# Meeting an acidic rim and a greasy strand: a minibinder against Urm1

Some protein surfaces ask for two kinds of chemistry at once. The target here, ubiquitin-related modifier 1 homolog (Urm1), is a small ubiquitin-like protein that carries sulfur for tRNA modification. On the face considered, L65, L67 and I92 offer nonpolar side chains on neighboring strands, with T90 and T94 close by. Around them lie the acids E7, D70, D72, E74 and E78, and the basic residue R88 interrupts the negative charge. A binder must cover the greasy part without stranding polar groups, and answer the acids without crowding R88.

Target sequence: MVRVVLEFSGGVELLFGNQKTVEADIPQNGGQLTVAEAMAWARDNLLTERPELFMKGSSVRPGVLVLVNDTDWELCGELEAAVTDGDRLTFISTLHGG

The starting binder was an 88-residue helical minibinder that used its first and third helices.

Starting design: PSSSYYEEFSDFDIGNRVAKLLEQAIERVDDEEEREEMERLLEEFKKLLKKIENGDADERTMEEAERLFERMVEWILEQREERRRRRQ

Folding the sequences together gives this model.
């Protein structure tokens, strides 16, 4: 289990029942947990709205900024970025009506 | 009953984190005019955050902070898209 702090802001929280911060224990399935796996876990366990509003394919919908701690996930490997115990994974959008 | 604690903490903390992310993104920009423009925007946003932290924020301050926040996030996403295009 990897303890991950999931944060949703800028309208993304509306897709997750207005939860802005969730502390989650995510199984790592025998390897290094990745952002892709954490996102799939959030989709399967926390999402309360249409999944296409959060994801496109296996990635985030365009217009969603993803941070691994305080760093843009683009600099960490995006979907393949490592998520370790205590990391914060943050999803931010600009407010566009839902 | 819902708690305003989540909204206050999350809004201020997220603003500071995006400001730090913008600092990182600015360092990666080659165009001096674009860098200077975004540095000015970042400085203004930090002033607004300080007003909010100090309890000096009125409705206008909150609206401007939100506007600058959205502009910062949109700019960061545009830089990511431009980098993707260059890699193709």
């Amino acid at each position: 289990m990897v303890r991950v702090v999931l944060e949703f802001s800028g309208g993304v929280e509306l897709l997750f029942g207005n939860q802005k911060t969730v502390e989650a224990d995510i199984p790592q399935n025998g390897g290094q947990l990745t952002v892709a796996e954490a996102m799939a876990w959030a989709r399967d366990n926390l999402l309360t709205e249409r999944p296409e509003l959060f994801m496109k394919g296996s990635s985030v919908r365009p217009g969603v900024l993803v941070l691994v701690n305080d760093t843009d996930w683009e600099l960490c490997g995006e979907l393949e970025a490592a998520v370790t115990d205590g990391d914060r994974l943050t999803f931010i959008s600009t407010l566009h009506g839902g | 009953p819902s708690s305003s604690y989540y909204e206050e903490f999350s809004d201020f903390d997220i603003g500071n984190r995006v400001a730090k992310l913008l600092e990182q993104a600015i360092e990666r920009v080659d165009d001096e005019e674009e860098r200077e423009e975004m540095e000015r925007l970042l400085e203004e946003f930090k002033k607004l955050l300080k007003k909010i932290e100090n309890g000096d924020a009125d409705e206008r301050t909150m609206e401007e902070a939100e506007r600058l926040f959205e502009r910062m996030v949109e700019w960061i996403l545009e830089q990511r898209e431009e980098r993707r295009r260059r890699r193709q």

On helix 1, binder I14 packed on target S9 and I92, L21 lay against L67 and D72, and R17 formed salt bridges with E7 and D70. On helix 3, F69, V73, I76 and L77 supplied nonpolar contacts, while R80, R83 and R84 paired with target acids. All structures and binding effects described here were computed, not measured, and they could be wrong. Each mutant was compared with the template, meaning the best-ranked design up to that point.

## K20Y

The first swap replaced binder K20, on helix 1, with tyrosine. The mutant ranked level with the template, which stayed unchanged. Neither the lysine nor the tyrosine made a steady contact with the target. The swap exchanged a positive charge for an aromatic ring, but at a position that apparently had little to do with the interface, which probably explains the flat result.

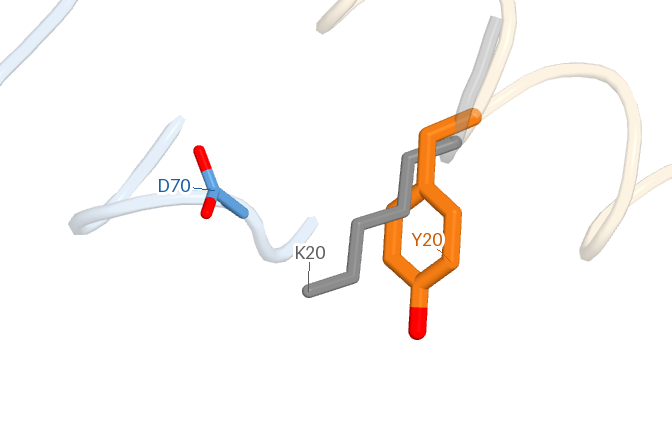
Close-up of K20Y, with the old side chain in gray, the new one in orange and target residue D70 in blue. These views use one predicted model apiece and draw its polar contacts as dashes; the text follows the consensus of the predictions, so the two can differ.

## R80H

Here binder R80, on helix 3, became histidine. The mutant ranked better, and H80 was carried into the template. The arginine had formed a salt bridge with target D72 and packed on E74. The histidine hydrogen-bonded to D72 and packed on both D72 and E74, while binder R28, on helix 1, gained a salt bridge with E74. One inference is that a compact ring able to hydrogen-bond suited this acidic spot better than a long charged chain.

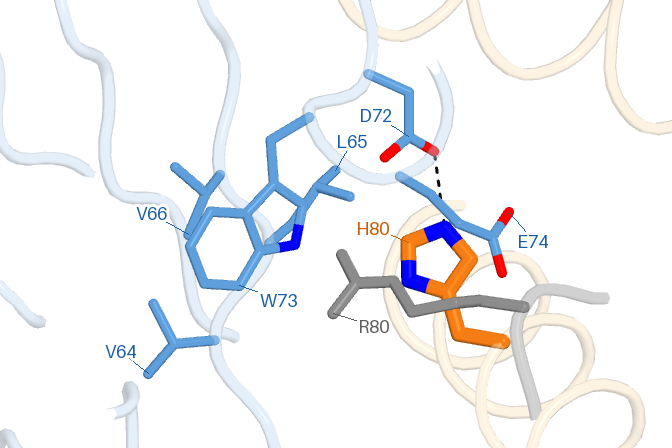
Close-up of R80H beside target residues V64, L65, V66, D72, W73 and E74.

## R17D

This mutant reversed the charge at binder position 17, on helix 1, from arginine to aspartate. Computed binding went down, so R17 stayed. The arginine had bridged target E7 and D70 and hydrogen-bonded to T90 and to the backbone of N69, despite lying near the like-charged R88. The aspartate packed on L67 but sat close to E7 and D70 with the same charge as both. Repulsion in place of attraction is the likely reason for the loss.

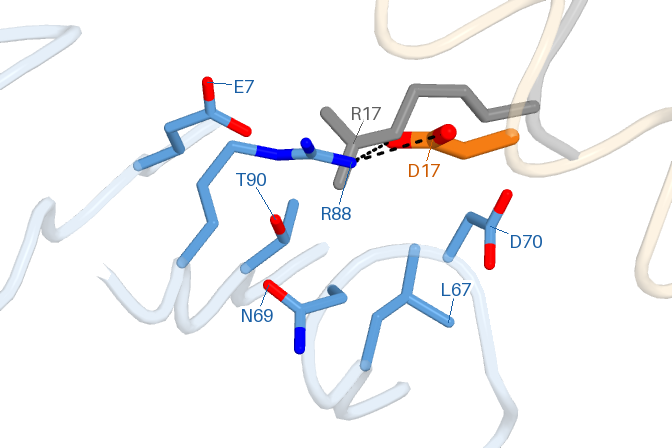
Close-up of R17D among target residues E7, L67, N69, D70, R88 and T90.

## E70Q

Binder E70, on helix 3, was exchanged for glutamine, which is similar in size but uncharged. The predicted effect was neutral, and the template kept its glutamate. E70 had packed on target T94 and hydrogen-bonded to H96. Q70 kept the packing and lost the hydrogen bond. That bond, and the charge behind it, may have been worth little here.

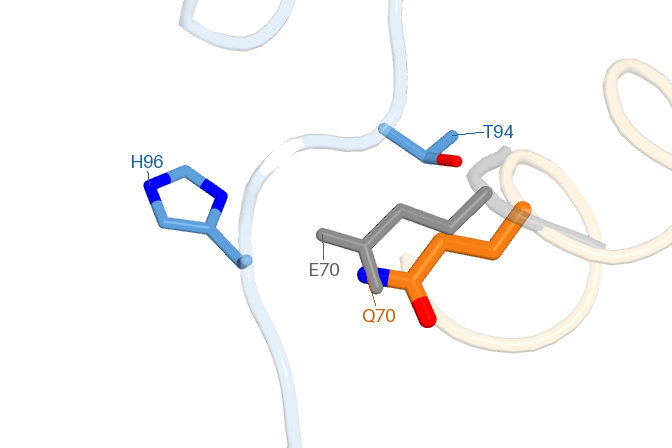
Close-up of E70Q facing target residues T94 and H96.

## V73T

The next swap put threonine in place of binder V73, on helix 3. It ranked worse than the template, and valine was retained. Both side chains packed on target L65 and T94, so the contacts alone do not account for the drop. The two residues are close in size but not in polarity, and a hydroxyl group may simply have been a poorer partner for this largely nonpolar patch.

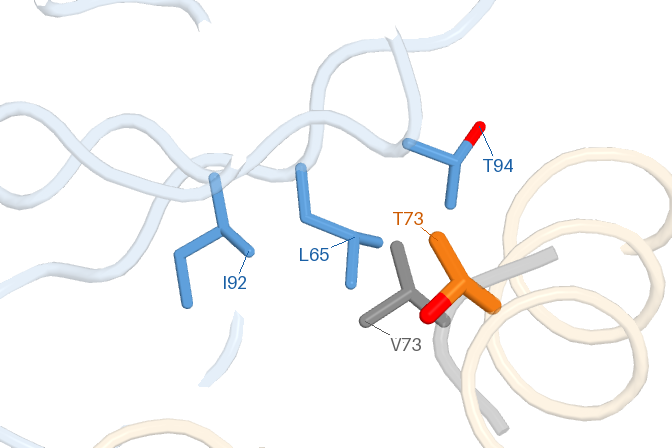
Close-up of V73T against target residues L65, I92 and T94.

## L21K + I76Y + R83Y

Three swaps were made together: L21K on helix 1, and I76Y and R83Y on helix 3. The triple mutant ranked far lower, and none of the three was kept. L21 had packed on target L65, L67 and D72, whereas K21 only hydrogen-bonded to the backbone of D70. At position 76, isoleucine had made light contact with L65 and D72, and tyrosine packed on L65. R83 had formed a salt bridge with target E74, but Y83 found no steady partner.

The binder also shifted on the surface. R28 lost its bridge to E74, although R84 gained one. Lost nonpolar packing and lost charge pairing may both have contributed, but the result cannot be assigned to any one swap.

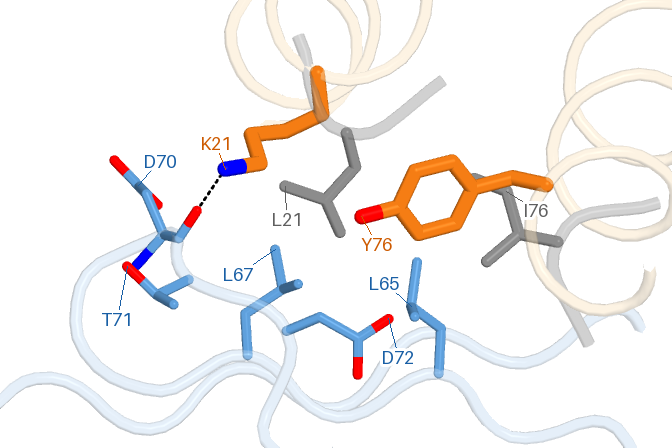
Close-up of L21K and I76Y from the triple mutant, with target residues L65, L67, D70, T71 and D72.

## H80Y

At binder position 80, histidine gave way to tyrosine. The swap brought a predicted loss, and H80 stayed in place. The histidine had hydrogen-bonded to target D72 and packed on D72 and E74. The tyrosine kept the hydrogen bond and packed on L65 and D72, but no longer on E74, and R28 lost its salt bridge with that same glutamate. The larger ring may have served this acidic corner less well, even with its hydroxyl group engaged.

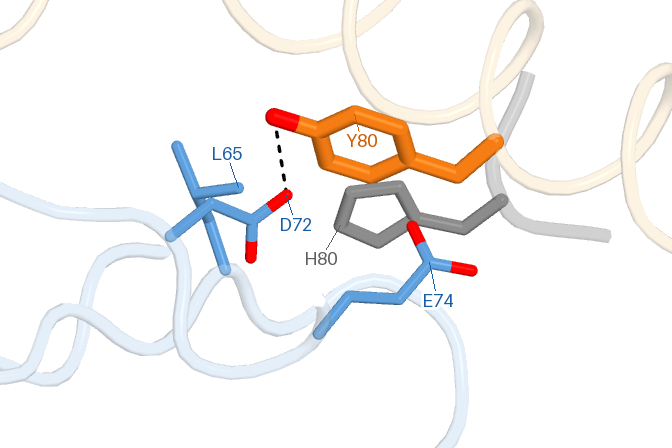
Close-up of H80Y near target residues L65, D72 and E74.

## E74D

Binder E74, on helix 3 and not to be confused with the target's E74, was shortened to aspartate. The mutant and the template ranked about the same, so glutamate remained. It had made only slight contact with target T94, while the aspartate hydrogen-bonded to it. The new bond brought no predicted benefit, perhaps because this position lay at the margin of the interface.

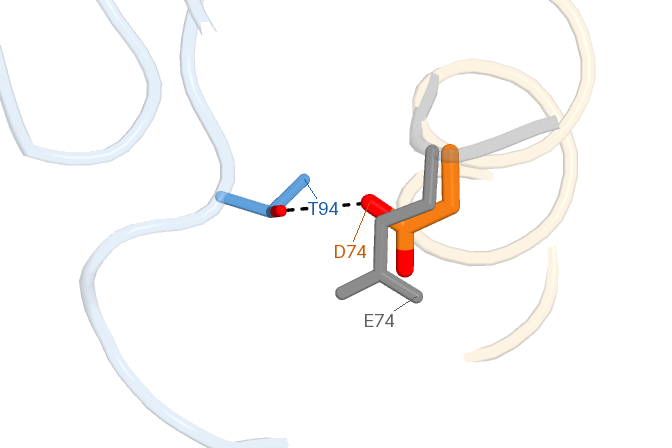
Close-up of E74D beside target residue T94.

## L21V

On helix 1, binder L21 was trimmed to valine. This ranked higher, and V21 joined H80 in the template. The leucine had packed on target L65, L67 and D72, and the valine on L67 and D72 only. The contact list therefore does not explain the gain. A smaller nonpolar side chain may have fitted the space better, but that is a guess.

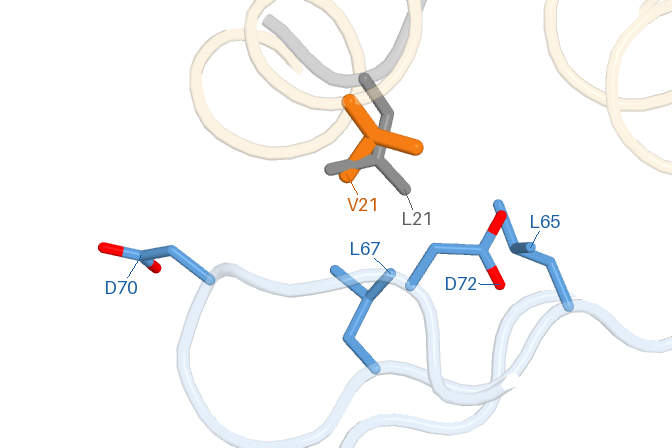
Close-up of L21V with target residues L65, L67, D70 and D72.

## E74A

Binder position 74 was tested again, this time with alanine, which removed both the charge and most of the side chain. Computed binding was essentially unchanged, and the template kept E74. Both residues made only slight contact with target T94. Elsewhere, binder D13 gained a salt bridge with target R88, with no visible benefit in rank. The glutamate appears to have been dispensable.

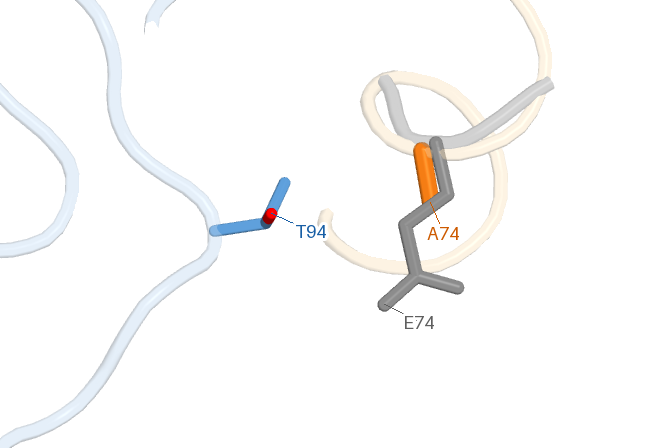
Close-up of E74A beside target residue T94.

## H80Y, with V21 in the template

The tyrosine swap at binder position 80 was repeated, now with valine at position 21. Again it was predicted to hurt, and histidine stayed. This time Y80 left D72, hydrogen-bonding to target E78 and packing on E74 and E78. V21 lost its packing on D72, although R87 gained a salt bridge with E74. The tyrosine settled differently in the two templates, yet in neither did it pack on D72 and E74 together as the histidine had, which may be why it fell short both times.

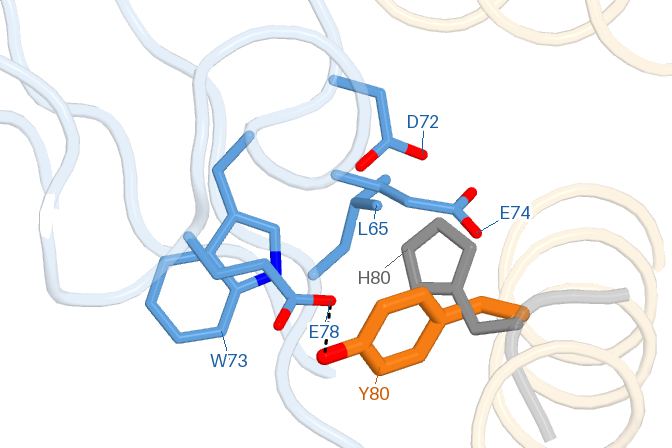
Close-up of H80Y in the V21 template, with target residues L65, D72, W73, E74 and E78.

## H80R

This swap returned arginine, the starting residue, to binder position 80. The predicted loss was large, and H80 remained. Instead of recovering its original salt bridge with target D72, the arginine hydrogen-bonded to the backbone of V64. The packing on D72 and E74 disappeared, as did V21's packing on D72. Positive charge alone was evidently not enough, and the missed contacts with the acids probably mattered.

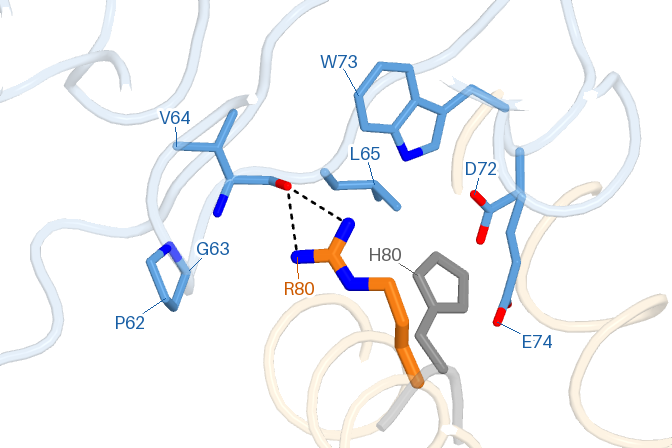
Close-up of H80R among target residues P62, G63, V64, L65, D72, W73 and E74.

## L77Q

Binder L77, on helix 3, was replaced by glutamine. The mutant ranked far worse, and leucine was kept. L77 had packed on target G63, V64 and L65. Q77 still packed on G63 and L65 and hydrogen-bonded to the backbone of V64. That new bond did not make up for the change, probably because a polar side chain was poorly suited to a nonpolar contact.

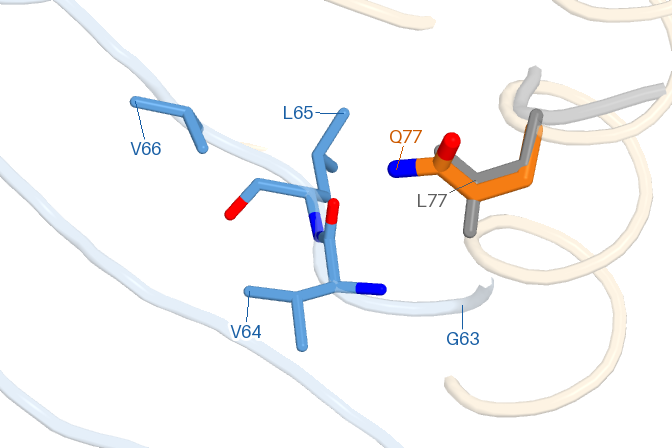
Close-up of L77Q against target residues G63, V64, L65 and V66.

## V73Y

Where threonine had tested polarity at binder position 73, tyrosine tested bulk. Computed binding fell steeply, and valine stayed. On paper the tyrosine gained much: it packed on target L65, I92, S93 and T94 and hydrogen-bonded to the backbones of G63, L65 and I92. But the binder shifted, F69 lost its packing on I92, E70 lost its packing on T94, and R17 lost its hydrogen bond to the backbone of N69. The large side chain may have earned its own contacts at its neighbors' expense.

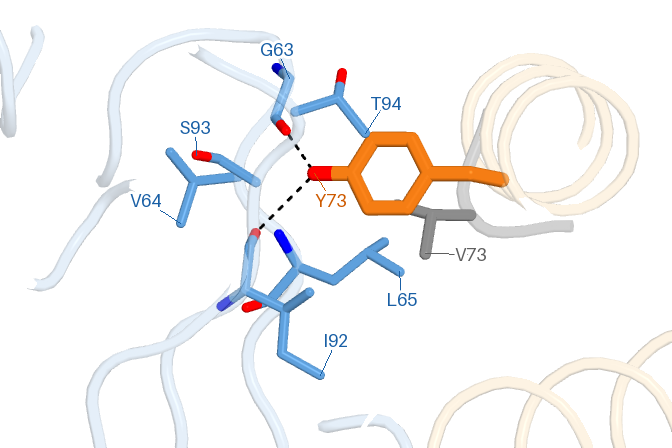
Close-up of V73Y with target residues G63, V64, L65, I92, S93 and T94.

## R17K + E70A + E74A

Three swaps were combined: R17K on helix 1, and E70A and E74A on helix 3. The triple mutant ranked better, and all three entered the template. K17 kept the salt bridges with target E7 and D70 and packed on L67 and D70, but gave up the hydrogen bonds to T90 and the backbone of N69. A70 still packed on T94, without E70's contacts to H96, and A74 made no steady contact. F69 gained packing on T94, while V73 lost its packing on L65.

E74A had been neutral alone in this same template, so it is unlikely to explain the gain by itself. R17K, E70A or the combination may be responsible, and these results cannot separate them.

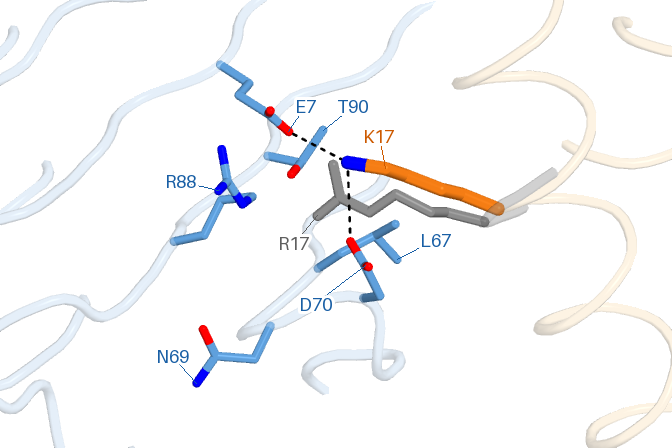
Close-up of R17K from the triple mutant, with target residues E7, L67, N69, D70, R88 and T90.

## I14N

Binder I14, near the start of helix 1, became asparagine. The mutant ranked lower, and the isoleucine was retained. I14 had packed on target S9 and I92. N14 hydrogen-bonded to S9 and still packed on I92. Gaining a polar partner did not help, perhaps because a polar side chain was a weaker match for I92.

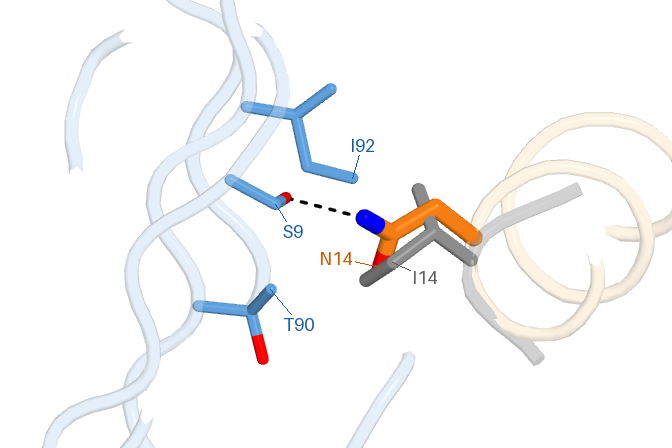
Close-up of I14N beside target residues S9, T90 and I92.

## The resulting design

The best-ranked design was therefore the template carrying R17K, L21V, E70A, E74A and R80H. It ranked far better than the starting design in the predictions, though whether it binds in reality is unknown.

Final design: PSSSYYEEFSDFDIGNKVAKVLEQAIERVDDEEEREEMERLLEEFKKLLKKIENGDADERTMEEAERLFARMVAWILEQHEERRRRRQ

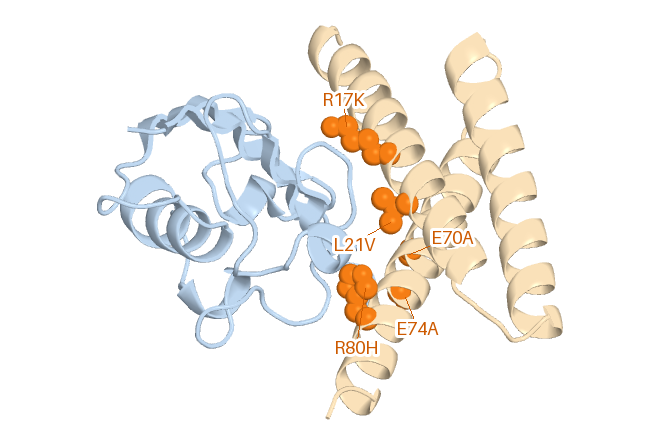
The whole final complex, with the target in pale blue, the binder in pale orange and the side chains that differ from the start shown as orange spheres.

## What this target wants from a binder

The predictions favored a nonpolar core on two helices. I14 facing S9 and I92, and L77 facing G63, V64 and L65, both ranked lower when made polar, even where new hydrogen bonds appeared. Position 73 favored valine: threonine, of similar size, was worse, and bulky tyrosine much worse. Position 21 favored a small nonpolar residue, valine over leucine. Lysine there, and tyrosine at 76, appeared only in a poor triple mutant, so neither can be judged alone.

Around that core, the acids favored matched chemistry at particular places. Position 17 needed a positive charge to face E7 and D70. Aspartate was worse, while lysine was at least compatible with a gain, though it arrived with other swaps. Position 80 favored histidine, which touched both D72 and E74; tyrosine and arginine each ranked lower. R28, R83 and R84 paired with E74 or E78 in the final model, which is a reason to keep them, although none was tested alone.

Other positions were forgiving. Position 20 made no steady contact, position 74 tolerated aspartate or alanine, and position 70 tolerated glutamine, with alanine part of a favorable combination.

The predictions advise against acids beside E7 and D70, polar replacements in the nonpolar core, and large side chains that displace their neighbors. They also caution against counting contacts: several mutants gained hydrogen bonds and still ranked worse.